# Fitting a minibinder to 4-oxalocrotonate tautomerase

A histidine sits in a loop on the surface of 4-oxalocrotonate tautomerase from Novimethylophilus sp., just after a pair of prolines. Its ring can both touch other side chains and form hydrogen bonds. This loop and the helical surface beside it make up the site for an 88-residue minibinder. All the structures and binding effects described here come from computation, not from experiment.

The target sequence: MPCLRIETTQGWLEGRSAELFARVDAALCQVLKVPPHDSLIRLNEYPEEKLYRPVSASKCHTFIEVALFAGRTLETKRALHATLTQVIVDLGAAEDDVTIALYEVALDNWGIRGGRPASEFSFGFPITI

The starting binder: HRLRREIRPRRALENAKIGYEAMKKIIEEAKGKGFTKANLRRMKGNRTVVSTQLDYLKEYPEFIEKFPEAYATMLALLEIVDDIIENA

The binder presents two helices to the target. On helix 1, Arg8 forms a salt bridge with target Asp38, Arg11 and Asn15 meet the loop histidine, His37, and Ile18 lies against target Ala18 and Ala22. On helix 2, Arg42 and Asn46 engage target Glu19, Val49 rests on target Ala22 and Arg23, and Gln53 and Tyr56 touch target Pro36.

Each mutant carries one change to the binder and is compared with the parent sequence, meaning the best design up to that point.

## 1. A38K

The A38K change leaves predicted binding about where it was. Binder Ala38, on helix 2, has no lasting contact with the target, and the longer lysine only grazes target Asp90 and Gly92. A positive charge near an aspartate might look useful, but a flexible side chain at an exposed edge probably gains little from so loose an encounter. Alanine stays.

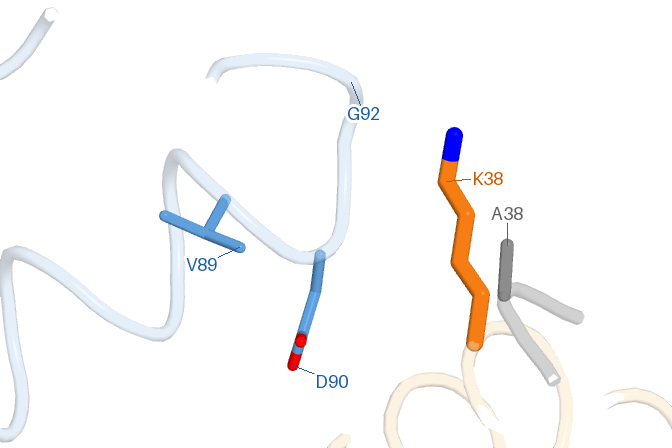
The A38K change beside target Val89, Asp90 and Gly92, with the old side chain in gray, the new one in orange and the target's residues in blue. Throughout, dashed lines are the polar contacts of just the one model drawn; only those that persist from model to model count as bonds in the text.

## 2. G45L

Replacing glycine with leucine in G45L is predicted to impair binding severely. Binder Gly45, on helix 2, just brushes target Arg23, while the leucine mutant cannot be placed reliably on the target. Glycine has no side chain, so it may let the helix approach more closely than a leucine would allow. The change is dropped.

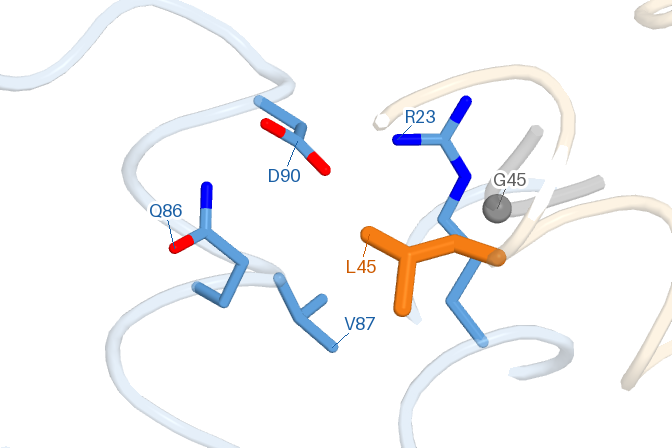
G45L with target Arg23, Gln86, Val87 and Asp90.

## 3. G45M

G45M is also predicted to impair binding, though by less. Methionine is unbranched and bends more easily than leucine, which could soften the cost. Even so, the light touch of glycine on target Arg23 gives way to an uncertain binding arrangement, and the parent sequence is unchanged.

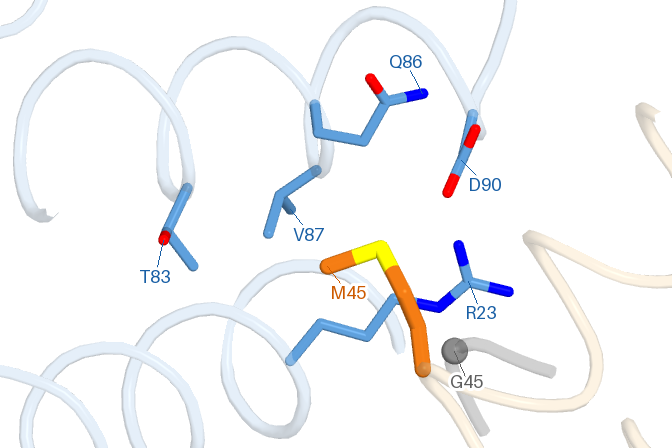
G45M among target Arg23, Thr83, Gln86, Val87 and Asp90.

## 4. G45D

With G45D, the prediction is again impaired binding. Aspartate could in principle pair with target Arg23, but no dependable model of the complex emerges. Branched, flexible and charged replacements all fare worse than glycine, which suggests that the shortage of room matters more than the chemistry. Binder Gly45 remains.

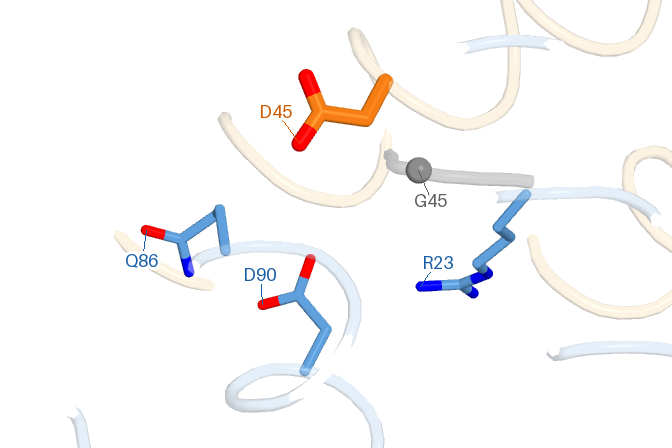
G45D near target Arg23, Gln86 and Asp90.

## 5. N15F

N15F is predicted to improve binding greatly. On helix 1, binder Asn15 touches target Ala22 and His37 and forms a hydrogen bond with the histidine. Phenylalanine gives up that bond, but still touches both residues and extends to target Phe21 and Asp25.

The ring thus spans the surface between the target's helix and its loop. Covering this largely nonpolar patch appears to be worth more than the hydrogen bond, which water could supply in the unbound proteins anyway. This mutant becomes the parent sequence.

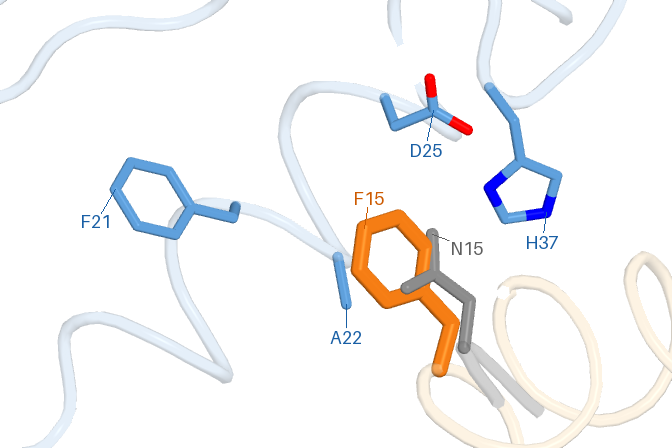
N15F with target Phe21, Ala22, Asp25 and His37.

## 6. R41K

The conservative R41K change is predicted to impair binding. Binder Arg41, on helix 2, lies against target Gln86, whereas lysine only skims Gln86 and Asp90. Elsewhere, binder Asn46 loses its close packing with target Glu19, and binder Arg8 gains a hydrogen bond to the backbone of target Pro36. Lysine keeps the charge but lacks arginine's broad, flat tip, so the cost may lie in a looser fit here. Arginine is retained.

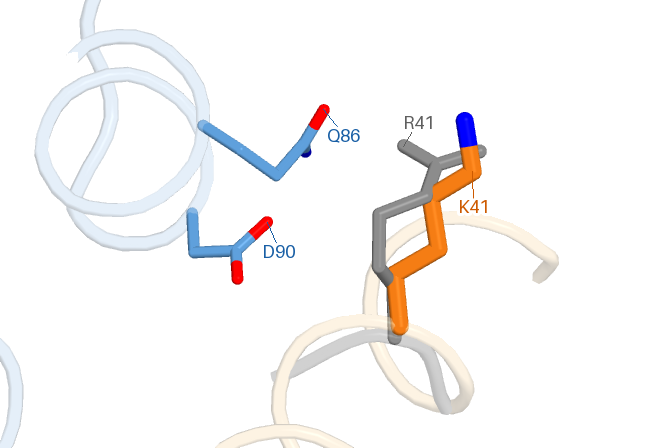
R41K next to target Gln86 and Asp90.

## 7. I18F

A large loss of predicted binding follows from I18F. Binder Ile18, on helix 1, now sits against target Ala18 and Glu19, and phenylalanine shifts this to Ala18 and Ala22. The mutant also gains the hydrogen bond from binder Arg8 to the target's Pro36 backbone, and a contact between binder Ala22 and target Glu19. These contacts do not explain the loss, although a rigid ring may suit the spot less well than compact isoleucine. The parent sequence stands.

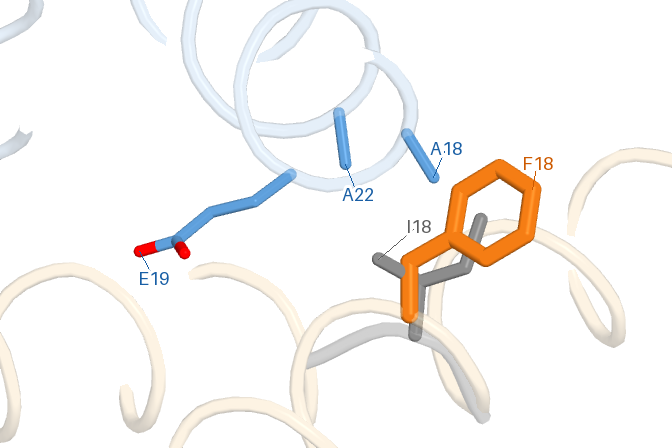
I18F with target Ala18, Glu19 and Ala22.

## 8. R8F

R8F is predicted to impair binding. Binder Arg8, near the start of helix 1, forms a salt bridge with target Asp38, while phenylalanine finds no consistent partner. The simplest reading is that this acidic part of the loop calls for a positive charge and offers a ring little to rest on. Arg8 stays.

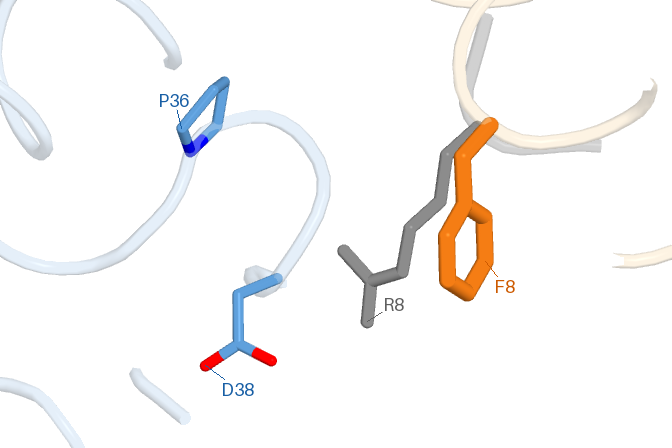
R8F beside target Pro36 and Asp38.

## 9. V49L

Although it adds just one carbon, V49L is predicted to impair binding sharply. Valine and leucine at this helix 2 position both touch target Ala22 and Arg23, so the differences show up elsewhere. Binder Phe15 loses target Phe21, and binder Asn46 no longer lies snugly against target Glu19, though binder Arg8 again bonds to the target's Pro36 backbone.

The longer side chain may act as a wedge, keeping its own contacts while easing its neighbors away from theirs. Valine is kept.

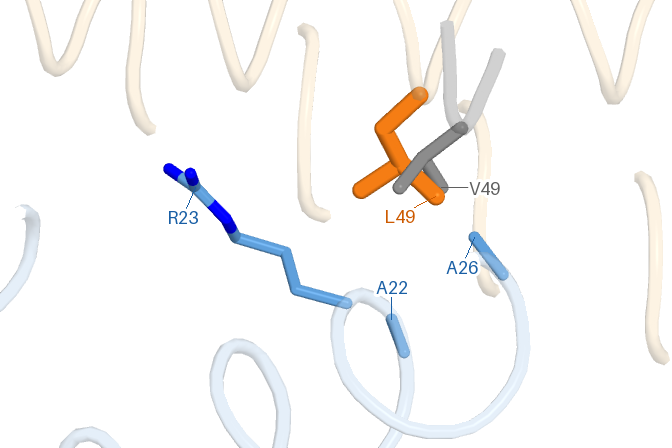
V49L with target Ala22, Arg23 and Ala26.

## 10. T52I

T52I is predicted to improve binding. Binder Thr52, one turn along helix 2 from Val49, makes no persistent contact with the target. Isoleucine reaches target Ala26 and Cys29, and binder Thr48 comes to rest against target Gln30.

Isoleucine branches near the backbone as threonine does, but it is longer and has no hydroxyl group. That seems to suit the small, nonpolar side chains on this stretch of the target's helix. The parent sequence now carries N15F and T52I.

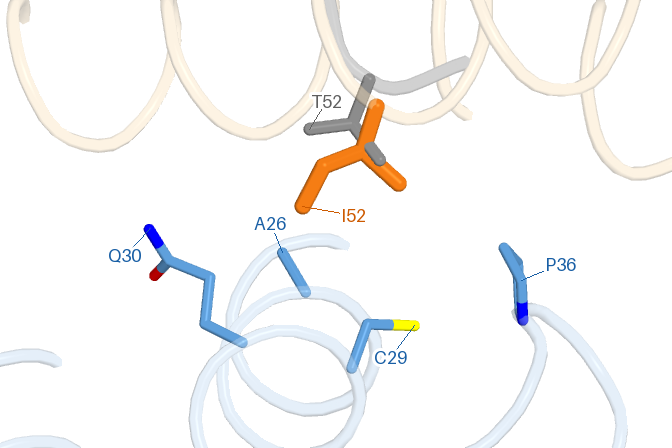
T52I with target Ala26, Cys29, Gln30 and Pro36.

## 11. V49K

For V49K, the calculation points to badly impaired binding. Binder Val49 nestles against target Ala22 and Arg23, but with lysine there, the binder's position on the target becomes uncertain. Like leucine, lysine is probably too long for the space, and it would also bring a positive charge close to the target's arginine. The change is discarded.

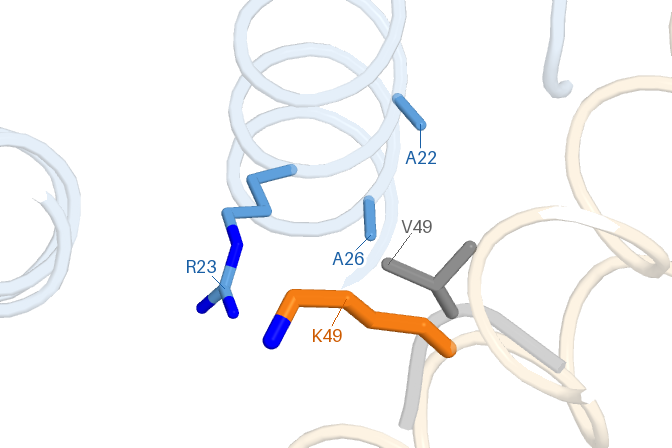
V49K near target Ala22, Arg23 and Ala26.

## 12. R41K

Made again in the current parent sequence, R41K has essentially no effect on predicted binding. Binder Arg41 now makes only glancing contact with target Gln86 and Asp90, and lysine does the same. In the earlier background, arginine had a firmer contact with Gln86 to lose, which may account for the different result. With no clear gain, arginine stays.

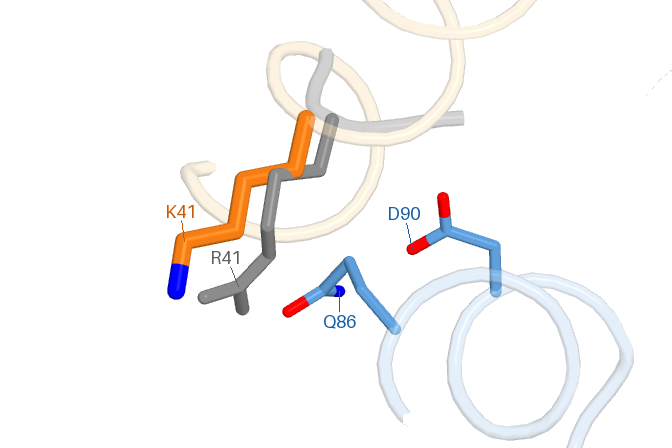
R41K in the T52I background, with target Gln86 and Asp90.

## 13. I18Y

I18Y is predicted to impair binding heavily. Where binder Ile18 touches target Ala18 and Glu19, tyrosine holds on to Ala18 alone. Both aromatic replacements give up this position's contact with Glu19, and both do poorly, so a flat ring seems a poor match in shape. Isoleucine remains.

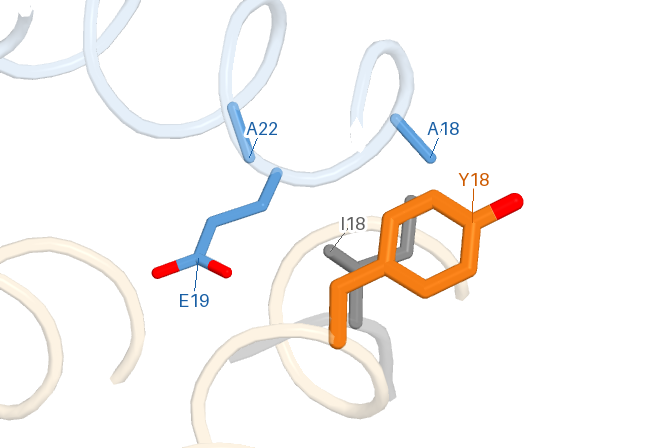
I18Y with target Ala18, Glu19 and Ala22.

## 14. A12N

Predicted binding improves with A12N. Binder Ala12, on helix 1, scarcely reaches target His37, while asparagine forms hydrogen bonds with it, including one involving the backbone. Nearby, binder Arg11 gains a backbone hydrogen bond with His37, and binder Arg8 bonds to the backbone of target Pro36. Binder Tyr56 loses its contact with His37.

A loop leaves backbone groups free that a helix would use internally, and asparagine's short amide is well suited to pairing with such groups. It probably helps seat this end of helix 1 against the loop. A12N joins N15F and T52I in the parent sequence.

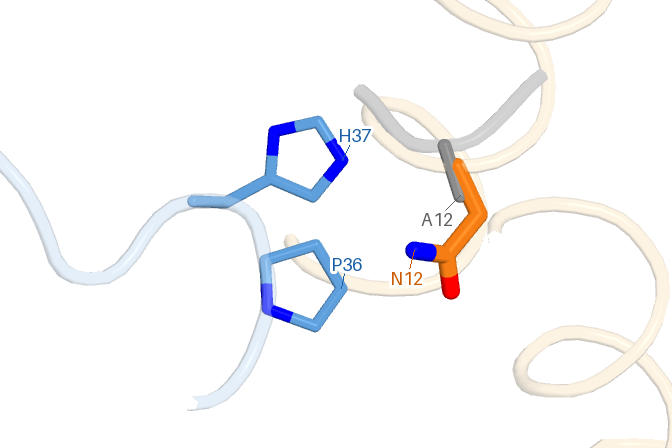
A12N beside target Pro36 and His37.

## 15. R42Y

R42Y brings a steep drop in predicted binding. Binder Arg42, on helix 2, forms a salt bridge with target Glu19 and lies against Asp90, though it also sits near the like charge of target Arg16. Tyrosine would remove that repulsion along with the salt bridge, and the mutant has no reliably modelled position on the target. The attraction to the acidic residues appears to outweigh the unfavorable neighbor, so Arg42 is kept.

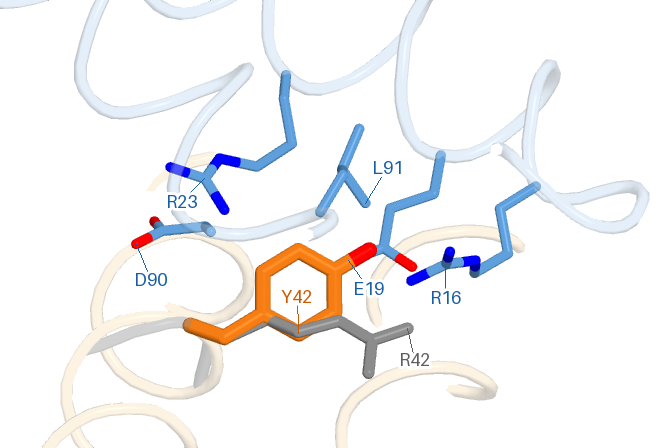
The R42Y mutant laid onto the parent's pose, with target Arg16, Glu19, Arg23, Asp90 and Leu91.

## 16. F15Q

F15Q is predicted to impair binding. Glutamine keeps binder Phe15's contacts with target Ala22 and His37 but loses Phe21 and Asp25, and binder Arg11 loses its backbone hydrogen bond with His37. The smaller footprint resembles that of the original asparagine, supporting the idea that the ring's breadth is what counts. Phenylalanine stays.

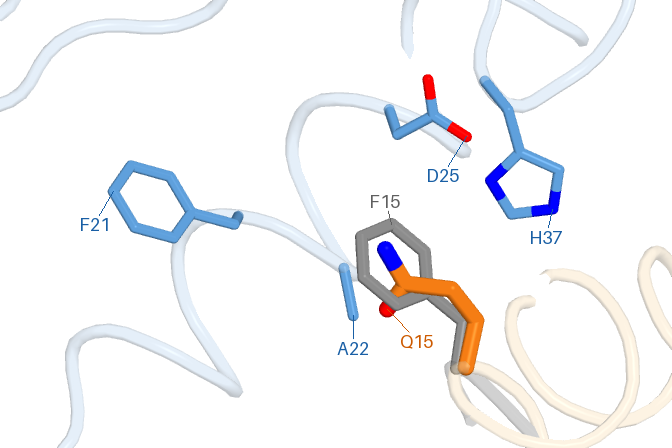
F15Q with target Phe21, Ala22, Asp25 and His37.

## 17. F15I

With F15I, predicted binding is strongly impaired. Isoleucine also touches only target Ala22 and His37, missing the Phe21 and Asp25 that phenylalanine reaches, and the backbone bond between binder Arg11 and His37 again disappears. Being hydrophobic is apparently not enough here. The contacts do not say why isoleucine fares worse than glutamine. The parent sequence keeps Phe15.

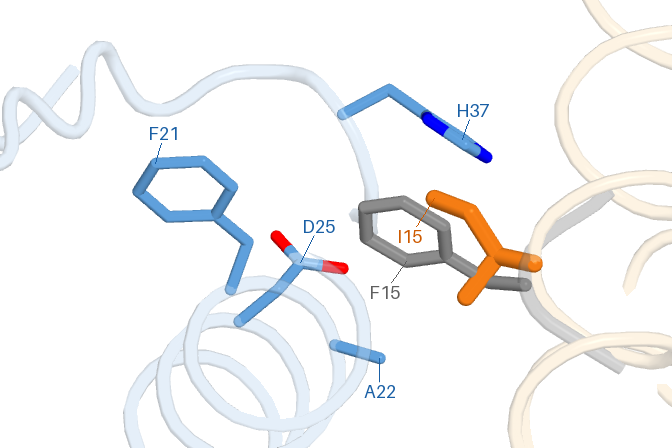
F15I with target Phe21, Ala22, Asp25 and His37.

## 18. I18Q

I18Q is predicted to impair binding by a wide margin. Glutamine makes no stable contact in place of binder Ile18's contacts with target Ala18 and Glu19, and binder Asn46 loses its packing against Glu19 too. Taken with the aromatic mutants, this suggests that the position needs both the nonpolar surface and the compact shape of isoleucine. The change is not kept.

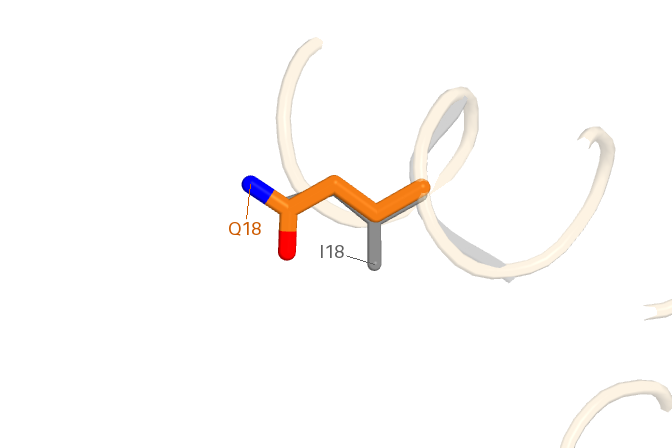
I18Q, with the old binder laid onto the new pose and no target residue close enough to be drawn.

## The final design

The best design is mutant 14, which combines A12N, N15F and T52I. It is predicted to bind far better than the starting binder, and its interface is modelled with confidence.

The final sequence: HRLRREIRPRRNLEFAKIGYEAMKKIIEEAKGKGFTKANLRRMKGNRTVVSIQLDYLKEYPEFIEKFPEAYATMLALLEIVDDIIENA

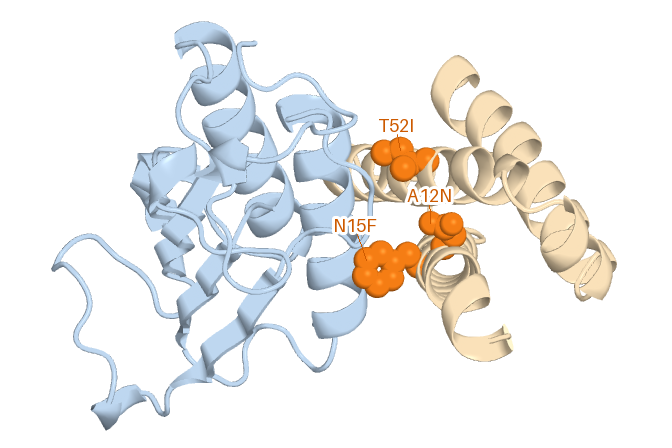
The whole final complex, with the target in pale blue, the binder in pale orange and the side chains that differ from the start as orange spheres.

## What this target wants from a binder

Along the target's helix, the predictions favor nonpolar side chains of closely matched size. Binder position 15 wants a broad ring that spans target Phe21, Ala22, Asp25 and His37. Isoleucine suits position 18, against target Ala18 and Glu19, and position 52, which lies against target Ala26 and Gln30 in the final model. Valine fits position 49, over target Ala22 and Arg23.

On either side of that patch, they favor polar partners. At the target's loop, binder Arg8 pairs with Asp38, while binder Arg11, Asn12 and Gln53 form hydrogen bonds with His37. At the other end, binder Arg42 and Asn46 hold target Glu19. Lysine at the peripheral positions 38 and 41 brings no predicted gain.

The changes to avoid, on these predictions, are adding a side chain at binder Gly45, lengthening Val49, putting a ring or an amide in place of Ile18, shrinking Phe15, and trading the salt bridges of Arg8 or Arg42 for aromatic bulk.